Designing a minibinder for a Corynebacterium PadR family regulator

The target, a PadR family transcriptional regulator from Corynebacterium: MGDRSDREFAAWQRVTLPLLLLGEMEIAPGHGYGLAERLVQRGLNPVKGAALYPVLNRLEDDGLATSTWEPGESGPGRKVYHLSPAGAEQLAESRSRFTEFAAIVGGYGQLTAP

The starting binder, 80 residues long: LDAYFFFMLRELVEHVRELDDNPDPDDDEVEAALEQAQDMLGAGAEALRSEEGQDPEIRRELERKMSILERFIERVRARH

This is the structural model for those sequences.
Amino acid sequence: MGDRSDREFAAWQRVTLPLLLLGEMEIAPGHGYGLAERLVQRGLNPVKGAALYPVLNRLEDDGLATSTWEPGESGPGRKVYHLSPAGAEQLAESRSRFTEFAAIVGGYGQLTAP
Amino acid sequence: LDAYFFFMLRELVEHVRELDDNPDPDDDEVEAALEQAQDMLGAGAEALRSEEGQDPEIRRELERKMSILERFIERVRARH
Repeated sequence: MGDRSDREFAAWQRVTLPLLLLGEMEIAPGHGYGLAERLVQRGLNPVKGAALYPVLNRLEDDGLATSTWEPGESGPGRKVYHLSPAGAEQLAESRSRFTEFAAIVGGYGQLTAP
Repeated sequence: LDAYFFFMLRELVEHVRELDDNPDPDDDEVEAALEQAQDMLGAGAEALRSEEGQDPEIRRELERKMSILERFIERVRARH
């Protein structure tokens, strides 16, 4: 039986993974593994590849990310993801809306009836 | 080499085995696994050149798992 708090955080992370990836691309382009590694370095849960790569592909299919092919120094080439202009617009809008949502959730110790 | 790299590498090797056992795997799932395999092979090659990659136990583990991914890529490409 896992910690209920850990399952809750994992659910939040799963739903926001597309936004987290767009946010990392805004900082710098990256390979899929590299983008996910940055999320772990921020203290987020490890992302499985089976969850990560389909989301990256969907972001590209939706035009929110683009990719280039980087030749490998001593291994195969790797896809590098970049934030598109449409992705930057989506990220800014979604970030604003998420901030409003989080303020509601986190404010229930202070909020009164409307 | 950090724990997250080996976490993903181990998860991918298990996933590749599941795909190999499936007689009719989903094309999108196979393509995603193919991309991850290419990505992990690149990261693994960099790791083998690092100071950590000089540790014989780490090197052996890396090379064994990377060989599994190389064979997976070959099998997927042979279908075309």

The site spans target helices bearing Tyr33 and Tyr53, the loop from Pro46 to Lys48, and a strand-and-loop stretch from Trp69 to Tyr81. The binder's first helix lays Tyr4, Phe5 and Met8 against target Tyr33. On its second helix, Asp39 hydrogen-bonds to the target's Gly32 and Tyr33 backbone and to Tyr53, and forms a salt bridge with target Arg78.

All structures and changes in binding described here are computed, and none is measured. Each candidate carries several binder mutations and is compared with the running best, initially the starting design.

1. What follows from aspartate 2 to glutamate, glutamate 35 to lysine, glycine 42 to serine and alanine 45 to methionine? Prediction: affinity falls sharply. Binder Lys35 trades a hydrogen bond with target Tyr81 for one with Asn57 and brings positive charge beside target Lys79. That repulsion may outweigh the new bond from binder Ser42 to the target's Pro76 backbone.

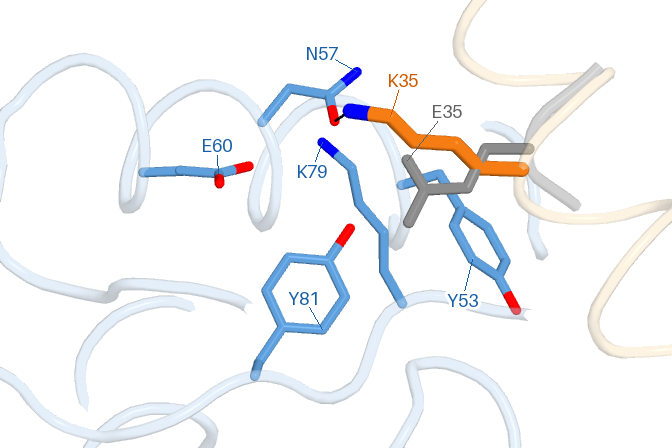
Glutamate 35 to lysine near target Tyr53, Asn57, Lys79 and Tyr81, with the old side chain gray, the new one orange and target residues blue. Dashes in these pictures mark polar contacts in a single prediction; the discussion ignores those that don't recur across predictions.

2. How does the binder fare with phenylalanine 7 to tyrosine, glutamate 11 to arginine, leucine 41 to alanine and alanine 45 to lysine? Prediction: computed binding goes down steeply. Binder Glu11 lay against target Lys48, so arginine replaces a complementary charge with a like one, a plausible cost. Binder Tyr7 also gives up the phenylalanine's contact with target Pro46.

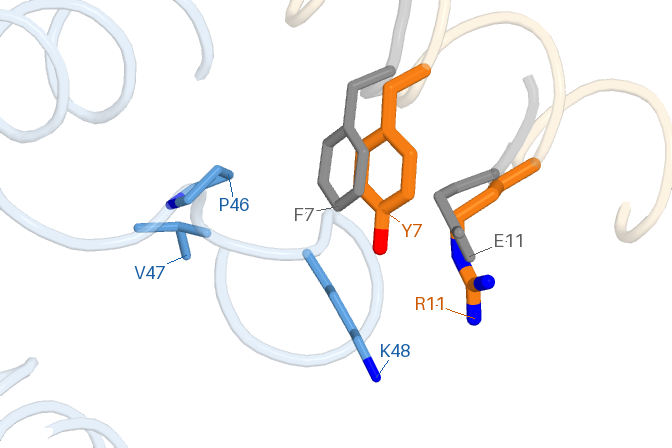
Phenylalanine 7 to tyrosine and glutamate 11 to arginine beside target Pro46, Val47 and Lys48.

3. What about aspartate 20 to alanine, glutamine 36 to serine, glutamine 38 to phenylalanine and glutamate 46 to arginine? Prediction: this candidate comes out behind. Binder Phe38 settles against target Trp69 and Pro76, while Ser36 keeps target Tyr53 but loses Gly49. The likeliest liability is binder Arg46, which turns a salt bridge with target Arg78 into a meeting of positive charges.

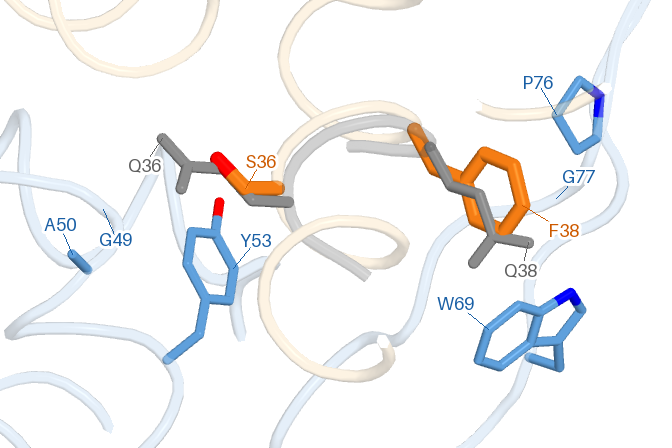
Glutamine 38 to phenylalanine and glutamine 36 to serine, with target Gly49, Tyr53, Trp69 and Pro76.

4. Suppose we combine methionine 8 to glutamine, glutamate 11 to aspartate, aspartate 39 to glutamate and arginine 49 to lysine? Prediction: the set is strongly deleterious. No reliable bound structure emerges, so new contacts cannot be read. Although no charge changes, the reach of the binder side chains serving target Lys48, Arg78 and Glu73 does, and their geometry may matter.

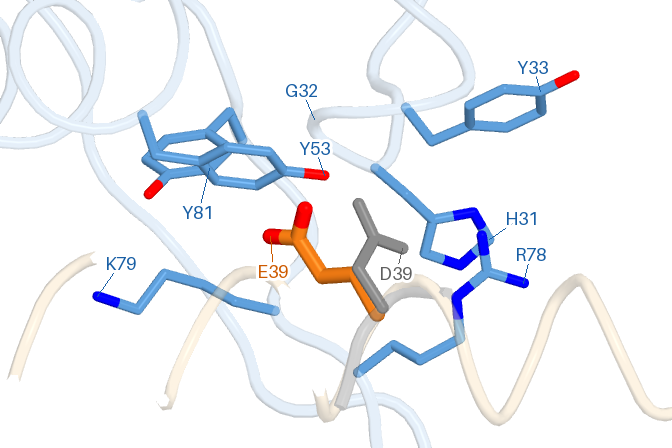
Aspartate 39 to glutamate, overlaid on the earlier pose, among target Gly32, Tyr33, Tyr53 and Arg78.

5. Where do aspartate 2 to glutamine, methionine 8 to glutamine, glutamine 36 to glutamate and glutamate 46 to glutamine lead? Prediction: affinity is expected to drop greatly. Binder Gln8 hydrogen-bonds to the target backbone at Val47 and Gly49, and binder Glu36 to target Tyr33. However, binder Tyr4 and Phe5 leave that ring, and position 46 loses its salt bridge. Added polar bonds apparently cannot compensate.

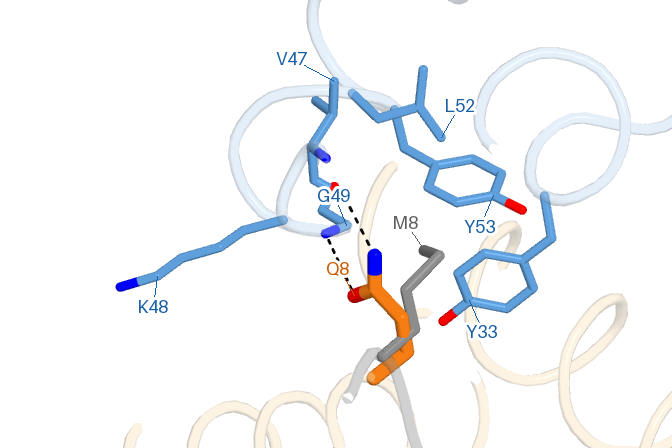
Methionine 8 to glutamine near target Tyr33, Val47 and Gly49.

6. What happens with glutamate 11 to proline, glycine 42 to serine, alanine 45 to valine and arginine 49 to lysine? Prediction: computed binding goes down. Binder Ser42 bonds to target Pro76 and Arg78, and Val45 meets target Ser74, but the salt bridges to target Glu73 and Arg78 from binder positions 49 and 46 disappear. Binder Pro11 abandons target Lys48 and, lacking a backbone NH, may disturb its helix.

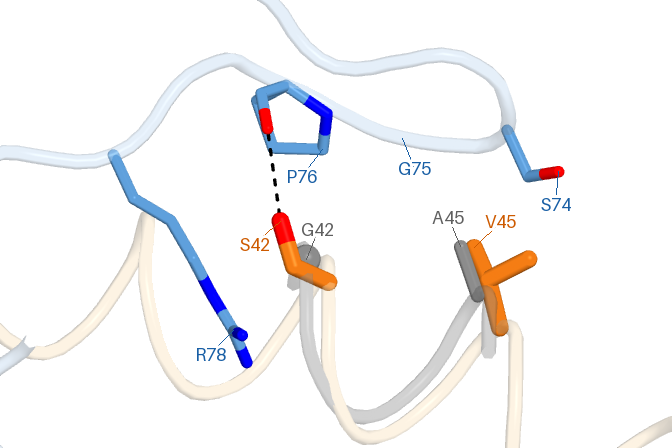
Glycine 42 to serine and alanine 45 to valine beside target Ser74, Pro76 and Arg78.

7. What is the effect of methionine 8 to isoleucine, glutamine 38 to glutamate, aspartate 39 to threonine and methionine 40 to glutamine? Prediction: affinity falls a long way. The complex is too uncertain to inspect. Binder Met8, Asp39 and Met40 all touched target Tyr33, and threonine lacks the aspartate's carboxylate, so the center of the interface is probably disrupted.

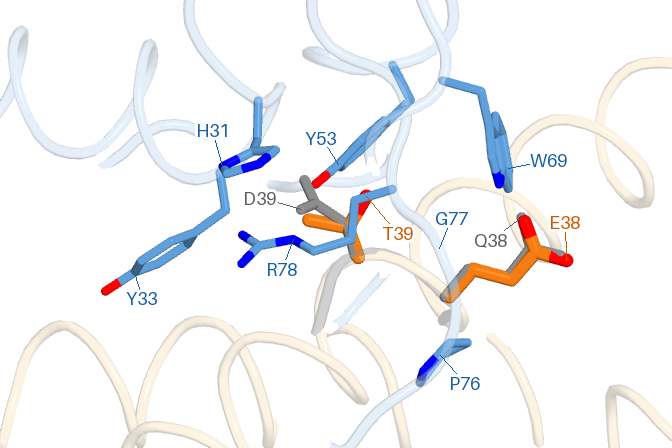
Aspartate 39 to threonine and glutamine 38 to glutamate, placed on the earlier pose, with target Tyr33, Tyr53, Trp69 and Arg78.

8. Now what of glutamate 35 to glutamine, glutamine 38 to arginine, leucine 41 to arginine and arginine 49 to histidine? Prediction: these are expected to reduce affinity. Binder Gln35 bonds to target Asn57 in place of touching Tyr53, Lys79 and Tyr81, and binder His49 loses the salt bridge to target Glu73. Binder Arg38 finds no partner and Arg41 merely keeps target Pro76, so little seems to offset the losses.

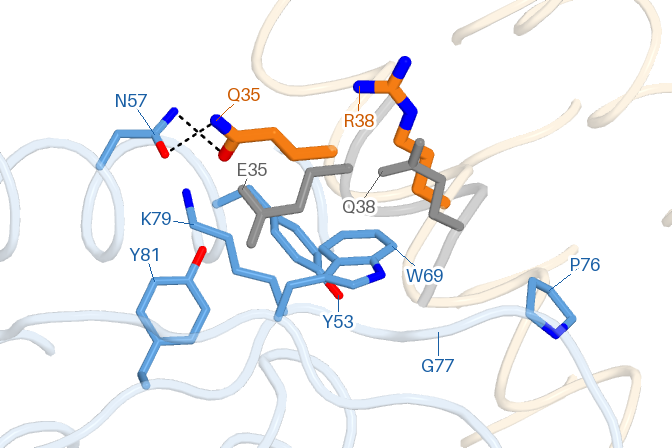
Glutamate 35 to glutamine and glutamine 38 to arginine, with target Tyr53, Asn57, Trp69 and Lys79.

9. How do glutamate 11 to methionine, glutamine 36 to arginine, methionine 40 to serine and glutamate 46 to arginine play out? Prediction: the candidate comes out far behind. Without a trustworthy pose, we can only reason from the old contacts: the binder loses acids facing target Lys48 and Arg78, and serine offers little to cover target Tyr33.

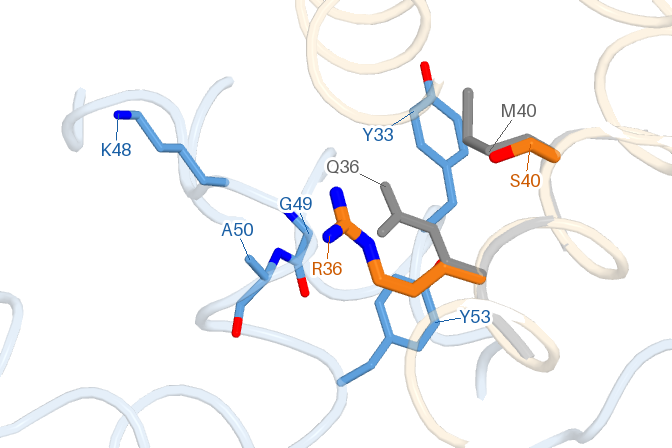
Glutamine 36 to arginine and methionine 40 to serine, superposed on the earlier pose, near target Tyr33, Gly49 and Tyr53.

10. What do we get from aspartate 2 to serine, tyrosine 4 to leucine, glutamine 38 to asparagine and alanine 45 to lysine? Prediction: the set is neutral, and the running best stands. Binder Leu4 covers the same patch, including target Tyr33, Val40 and Pro46, without the tyrosine's bond to the Val47 backbone. Binder Ser2 removes a negative charge near target Glu37 and bonds to Tyr33, perhaps balancing that loss.

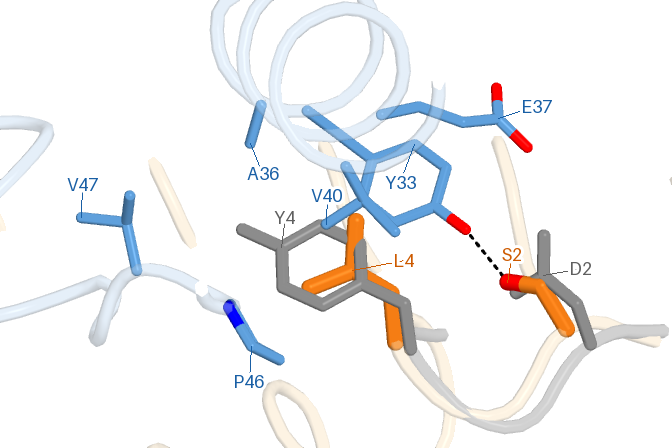
Tyrosine 4 to leucine and aspartate 2 to serine by target Tyr33, Glu37, Val40 and Pro46.

11. And tyrosine 4 to valine, glutamate 35 to tryptophan, glutamine 36 to isoleucine and glycine 42 to asparagine? Prediction: computed binding goes down heavily. No dependable docking arrangement is found. Binder Val4 may be too short to span the patch between target Tyr33 and Pro46, though the other mutations could equally be responsible.

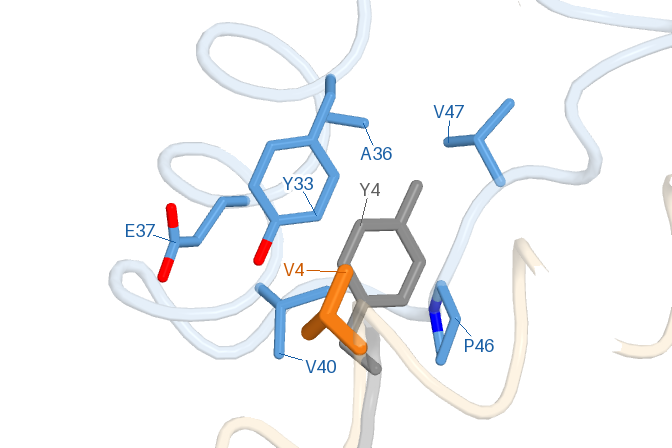
Tyrosine 4 to valine, with target Tyr33, Val40, Pro46 and Val47.

12. What results from phenylalanine 7 to leucine, glutamate 35 to asparagine, glycine 42 to arginine and glutamate 46 to asparagine? Prediction: affinity holds about level, leaving the running best in place. Binder Leu7 loses touch with the target, and binder positions 39 and 46 both lose their salt bridges to target Arg78. Compensation may come from binder Arg42 pairing with target Glu70, despite neighboring Arg78, and from Asn35 bonding to target Asn57.

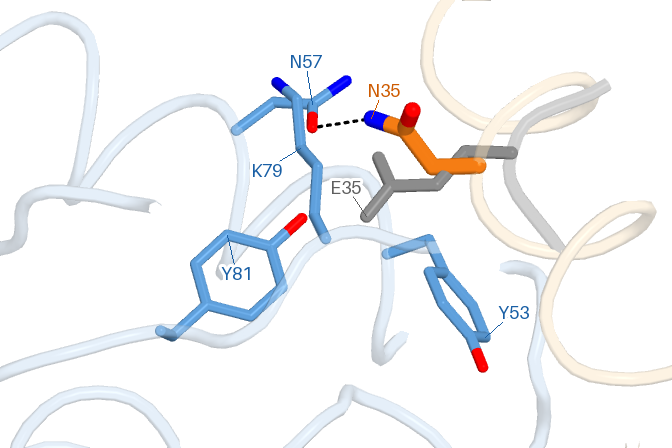
Glutamate 35 to asparagine near target Tyr53, Asn57, Lys79 and Tyr81.

13. How should we rate phenylalanine 5 to tryptophan, aspartate 39 to glutamate, glycine 42 to asparagine and arginine 49 to lysine? Prediction: they are markedly deleterious. Binder Trp5 stays on target Tyr33, and Glu39 keeps the bonds to the target's Gly32, Tyr33 and Tyr53. The salt bridges to target Arg78 and Glu73 vanish, however. Candidate 12 tolerated losing those to Arg78, so the combined loss, or crowding by the longer glutamate, may be the problem.

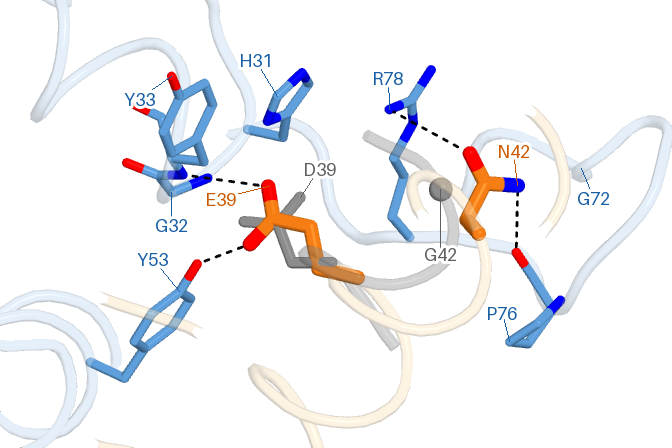
Aspartate 39 to glutamate and glycine 42 to asparagine, with target Gly32, Tyr33, Tyr53, Pro76 and Arg78.

14. What comes of glutamate 11 to lysine, methionine 40 to valine, glycine 42 to phenylalanine and arginine 49 to leucine? Prediction: affinity falls severely. The binding pose is unresolved. Binder Lys11 would face target Lys48, Leu49 cannot pair with target Glu73, and Val40 has less reach toward target Tyr33; any of these could contribute.

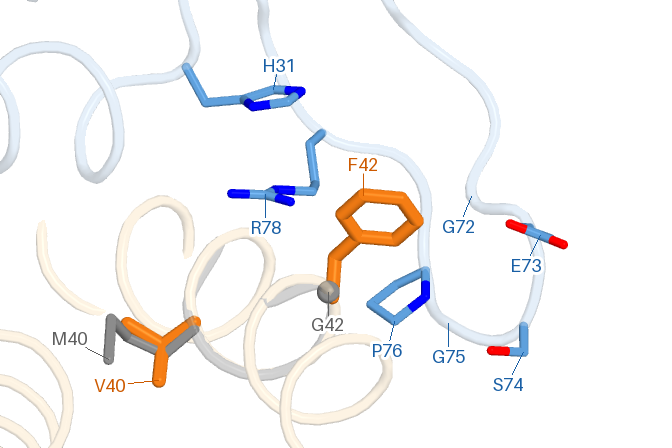
Glycine 42 to phenylalanine and methionine 40 to valine, set on the earlier pose, near target His31, Glu73, Pro76 and Arg78.

15. What if we make alanine 32 to valine, glutamate 35 to alanine, glutamine 36 to glutamate and leucine 41 to isoleucine? Prediction: computed binding barely moves, and nothing is carried forward. Binder Val32 extends from target Pro54 to Tyr53 and Asn57, possibly making up for the contacts that Ala35 surrenders. Binder Arg49 loses its bridge to target Glu73, so that pairing appears dispensable here.

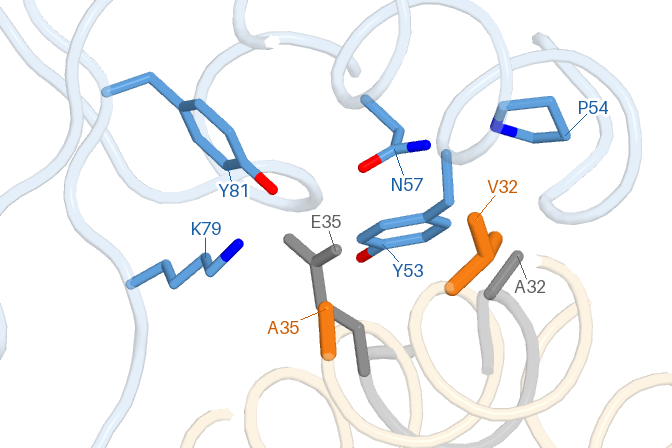
Glutamate 35 to alanine and alanine 32 to valine beside target Tyr53, Pro54, Asn57 and Lys79.

16. Where do we land with aspartate 2 to asparagine, glutamate 31 to arginine, glutamine 38 to histidine and glutamate 74 to arginine? Prediction: affinity rises, and this becomes the running best. Binder Arg31, at a previously idle position, forms salt bridges with target Glu60 and Asp61, although target Lys79 is near. Binder Asn2 bonds to target Glu37 where aspartate brought a like charge, and His38 rests on target Trp69 and Pro76, which glutamine only grazed. Binder Glu35 swaps its bond to target Tyr81 for a bridge to Lys79, while Arg74 makes no lasting contact. Better charge matching is a reasonable explanation, but no mutation is isolated.

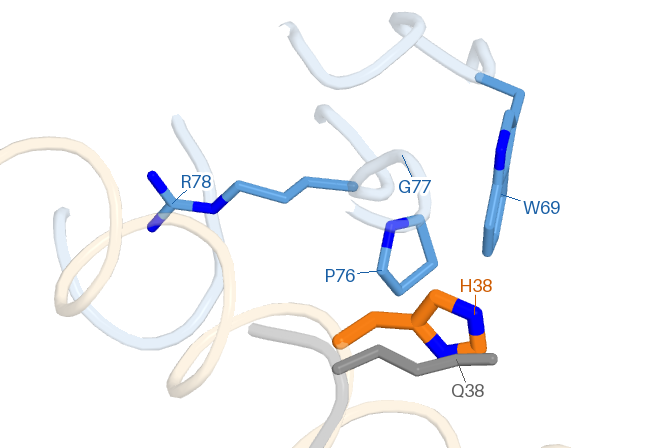
Glutamine 38 to histidine by target Trp69, Pro76, Gly77 and Arg78.

17. On that background, what do phenylalanine 7 to serine, aspartate 27 to proline, glutamine 36 to alanine and serine 67 to alanine do? Prediction: they are beneficial, and all four pass into the running best. The contacts do not readily explain this. Binder Ser7 leaves target Lys48, Ala36 keeps Tyr53 but loses Gly49, and Asn2 loses its bond to target Glu37. Binder Met8 and Asp39 do gain contact with target Gly49 and Gly32, respectively. Binder Pro27 and Ala67 have no target partners and might act through the fold.

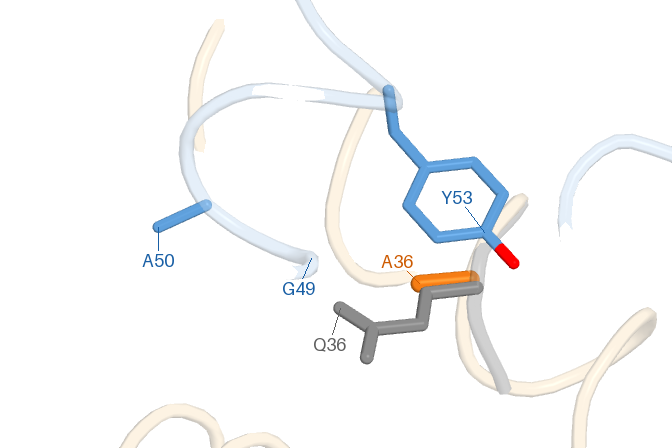
Glutamine 36 to alanine near target Gly49, Ala50 and Tyr53.

18. What is the verdict on tyrosine 4 to leucine, methionine 8 to asparagine, arginine 31 to leucine and histidine 38 to tyrosine? Prediction: the candidate comes out far behind. Binder Leu4 now only brushes target Glu37, Leu31 forfeits the bridge to target Asp61, and Glu11 loses its bonds to the target backbone at Gly49 and Ala50. Binder Tyr38 adds a bond to target Gly77. Since Leu4 sat well in candidate 10, its fit probably depends on context, perhaps on a nonpolar neighbor at position 8.

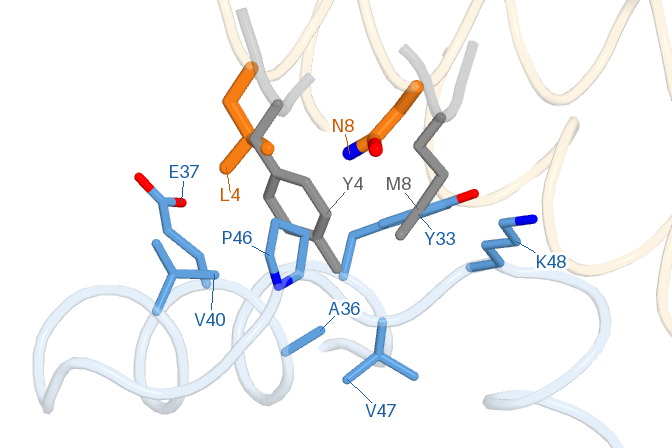
Tyrosine 4 to leucine and methionine 8 to asparagine, with target Tyr33, Glu37, Val40 and Pro46.

19. How do methionine 8 to leucine, alanine 36 to tryptophan, alanine 43 to phenylalanine and glutamate 46 to aspartate compare? Prediction: affinity is essentially unchanged, so the running best is kept. Binder Leu8 stays on target Tyr33, Trp36 covers target Gly49, Ala50 and Tyr53, and Phe43 reaches target His31, Tyr33 and Arg78. Binder Asp46 preserves its bridge to Arg78, but Asp39 loses its own, which may cancel the added packing.

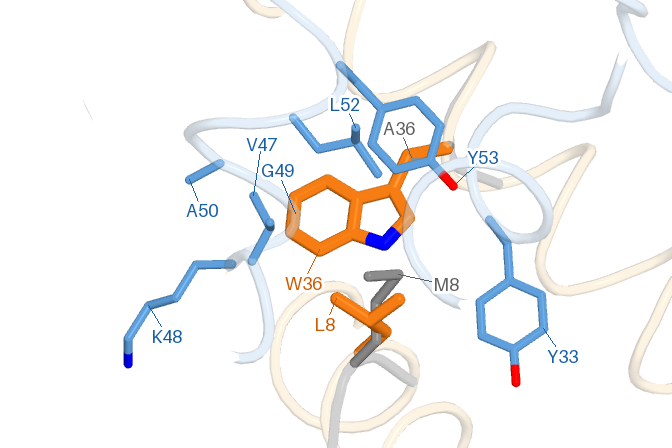
Methionine 8 to leucine and alanine 36 to tryptophan near target Tyr33, Lys48, Gly49 and Tyr53.

The overall best is candidate 17, which includes the mutations of candidate 16, has a confidently modelled interface and is predicted to bind better than the start: LNAYFFSMLRELVEHVRELDDNPDPDPDEVRAALEAAHDMLGAGAEALRSEEGQDPEIRRELERKMAILERFIRRVRARH

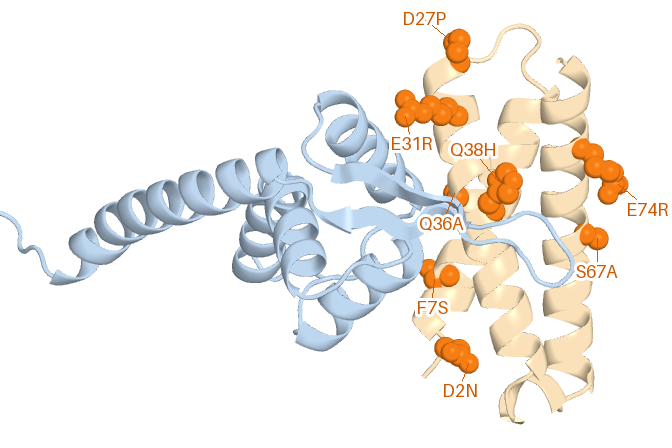
The final complex, with the target pale blue, the binder pale orange and side chains that differ from the start as orange spheres.

What does this target want? The predictions favor nonpolar cover for target Tyr33 and its surroundings: tyrosine at binder position 4, phenylalanine at 5, methionine or leucine at 8, and methionine at 40. They favor binder Asp39 as the polar anchor among target Gly32, Tyr33, Tyr53 and Arg78. Every candidate replacing Asp39 or Met40 comes out far behind, though always with other mutations present.

Around that core, the predictions favor matched charges: binder Glu11 by target Lys48, Glu35 by Lys79, an acid at 46 by Arg78, Arg31 by Asp61 and Arg49 by Glu73. Some of these pairs can be lost when other contacts form. Binder His38 and Leu41 suit target Pro76, while positions 7 and 36 can be small, and extra bulk brings no assured gain. The predictions argue against positive charge at binder positions 11, 35 and 46, polar residues at 8 and 40, and trading the packing on target Tyr33 for extra hydrogen bonds.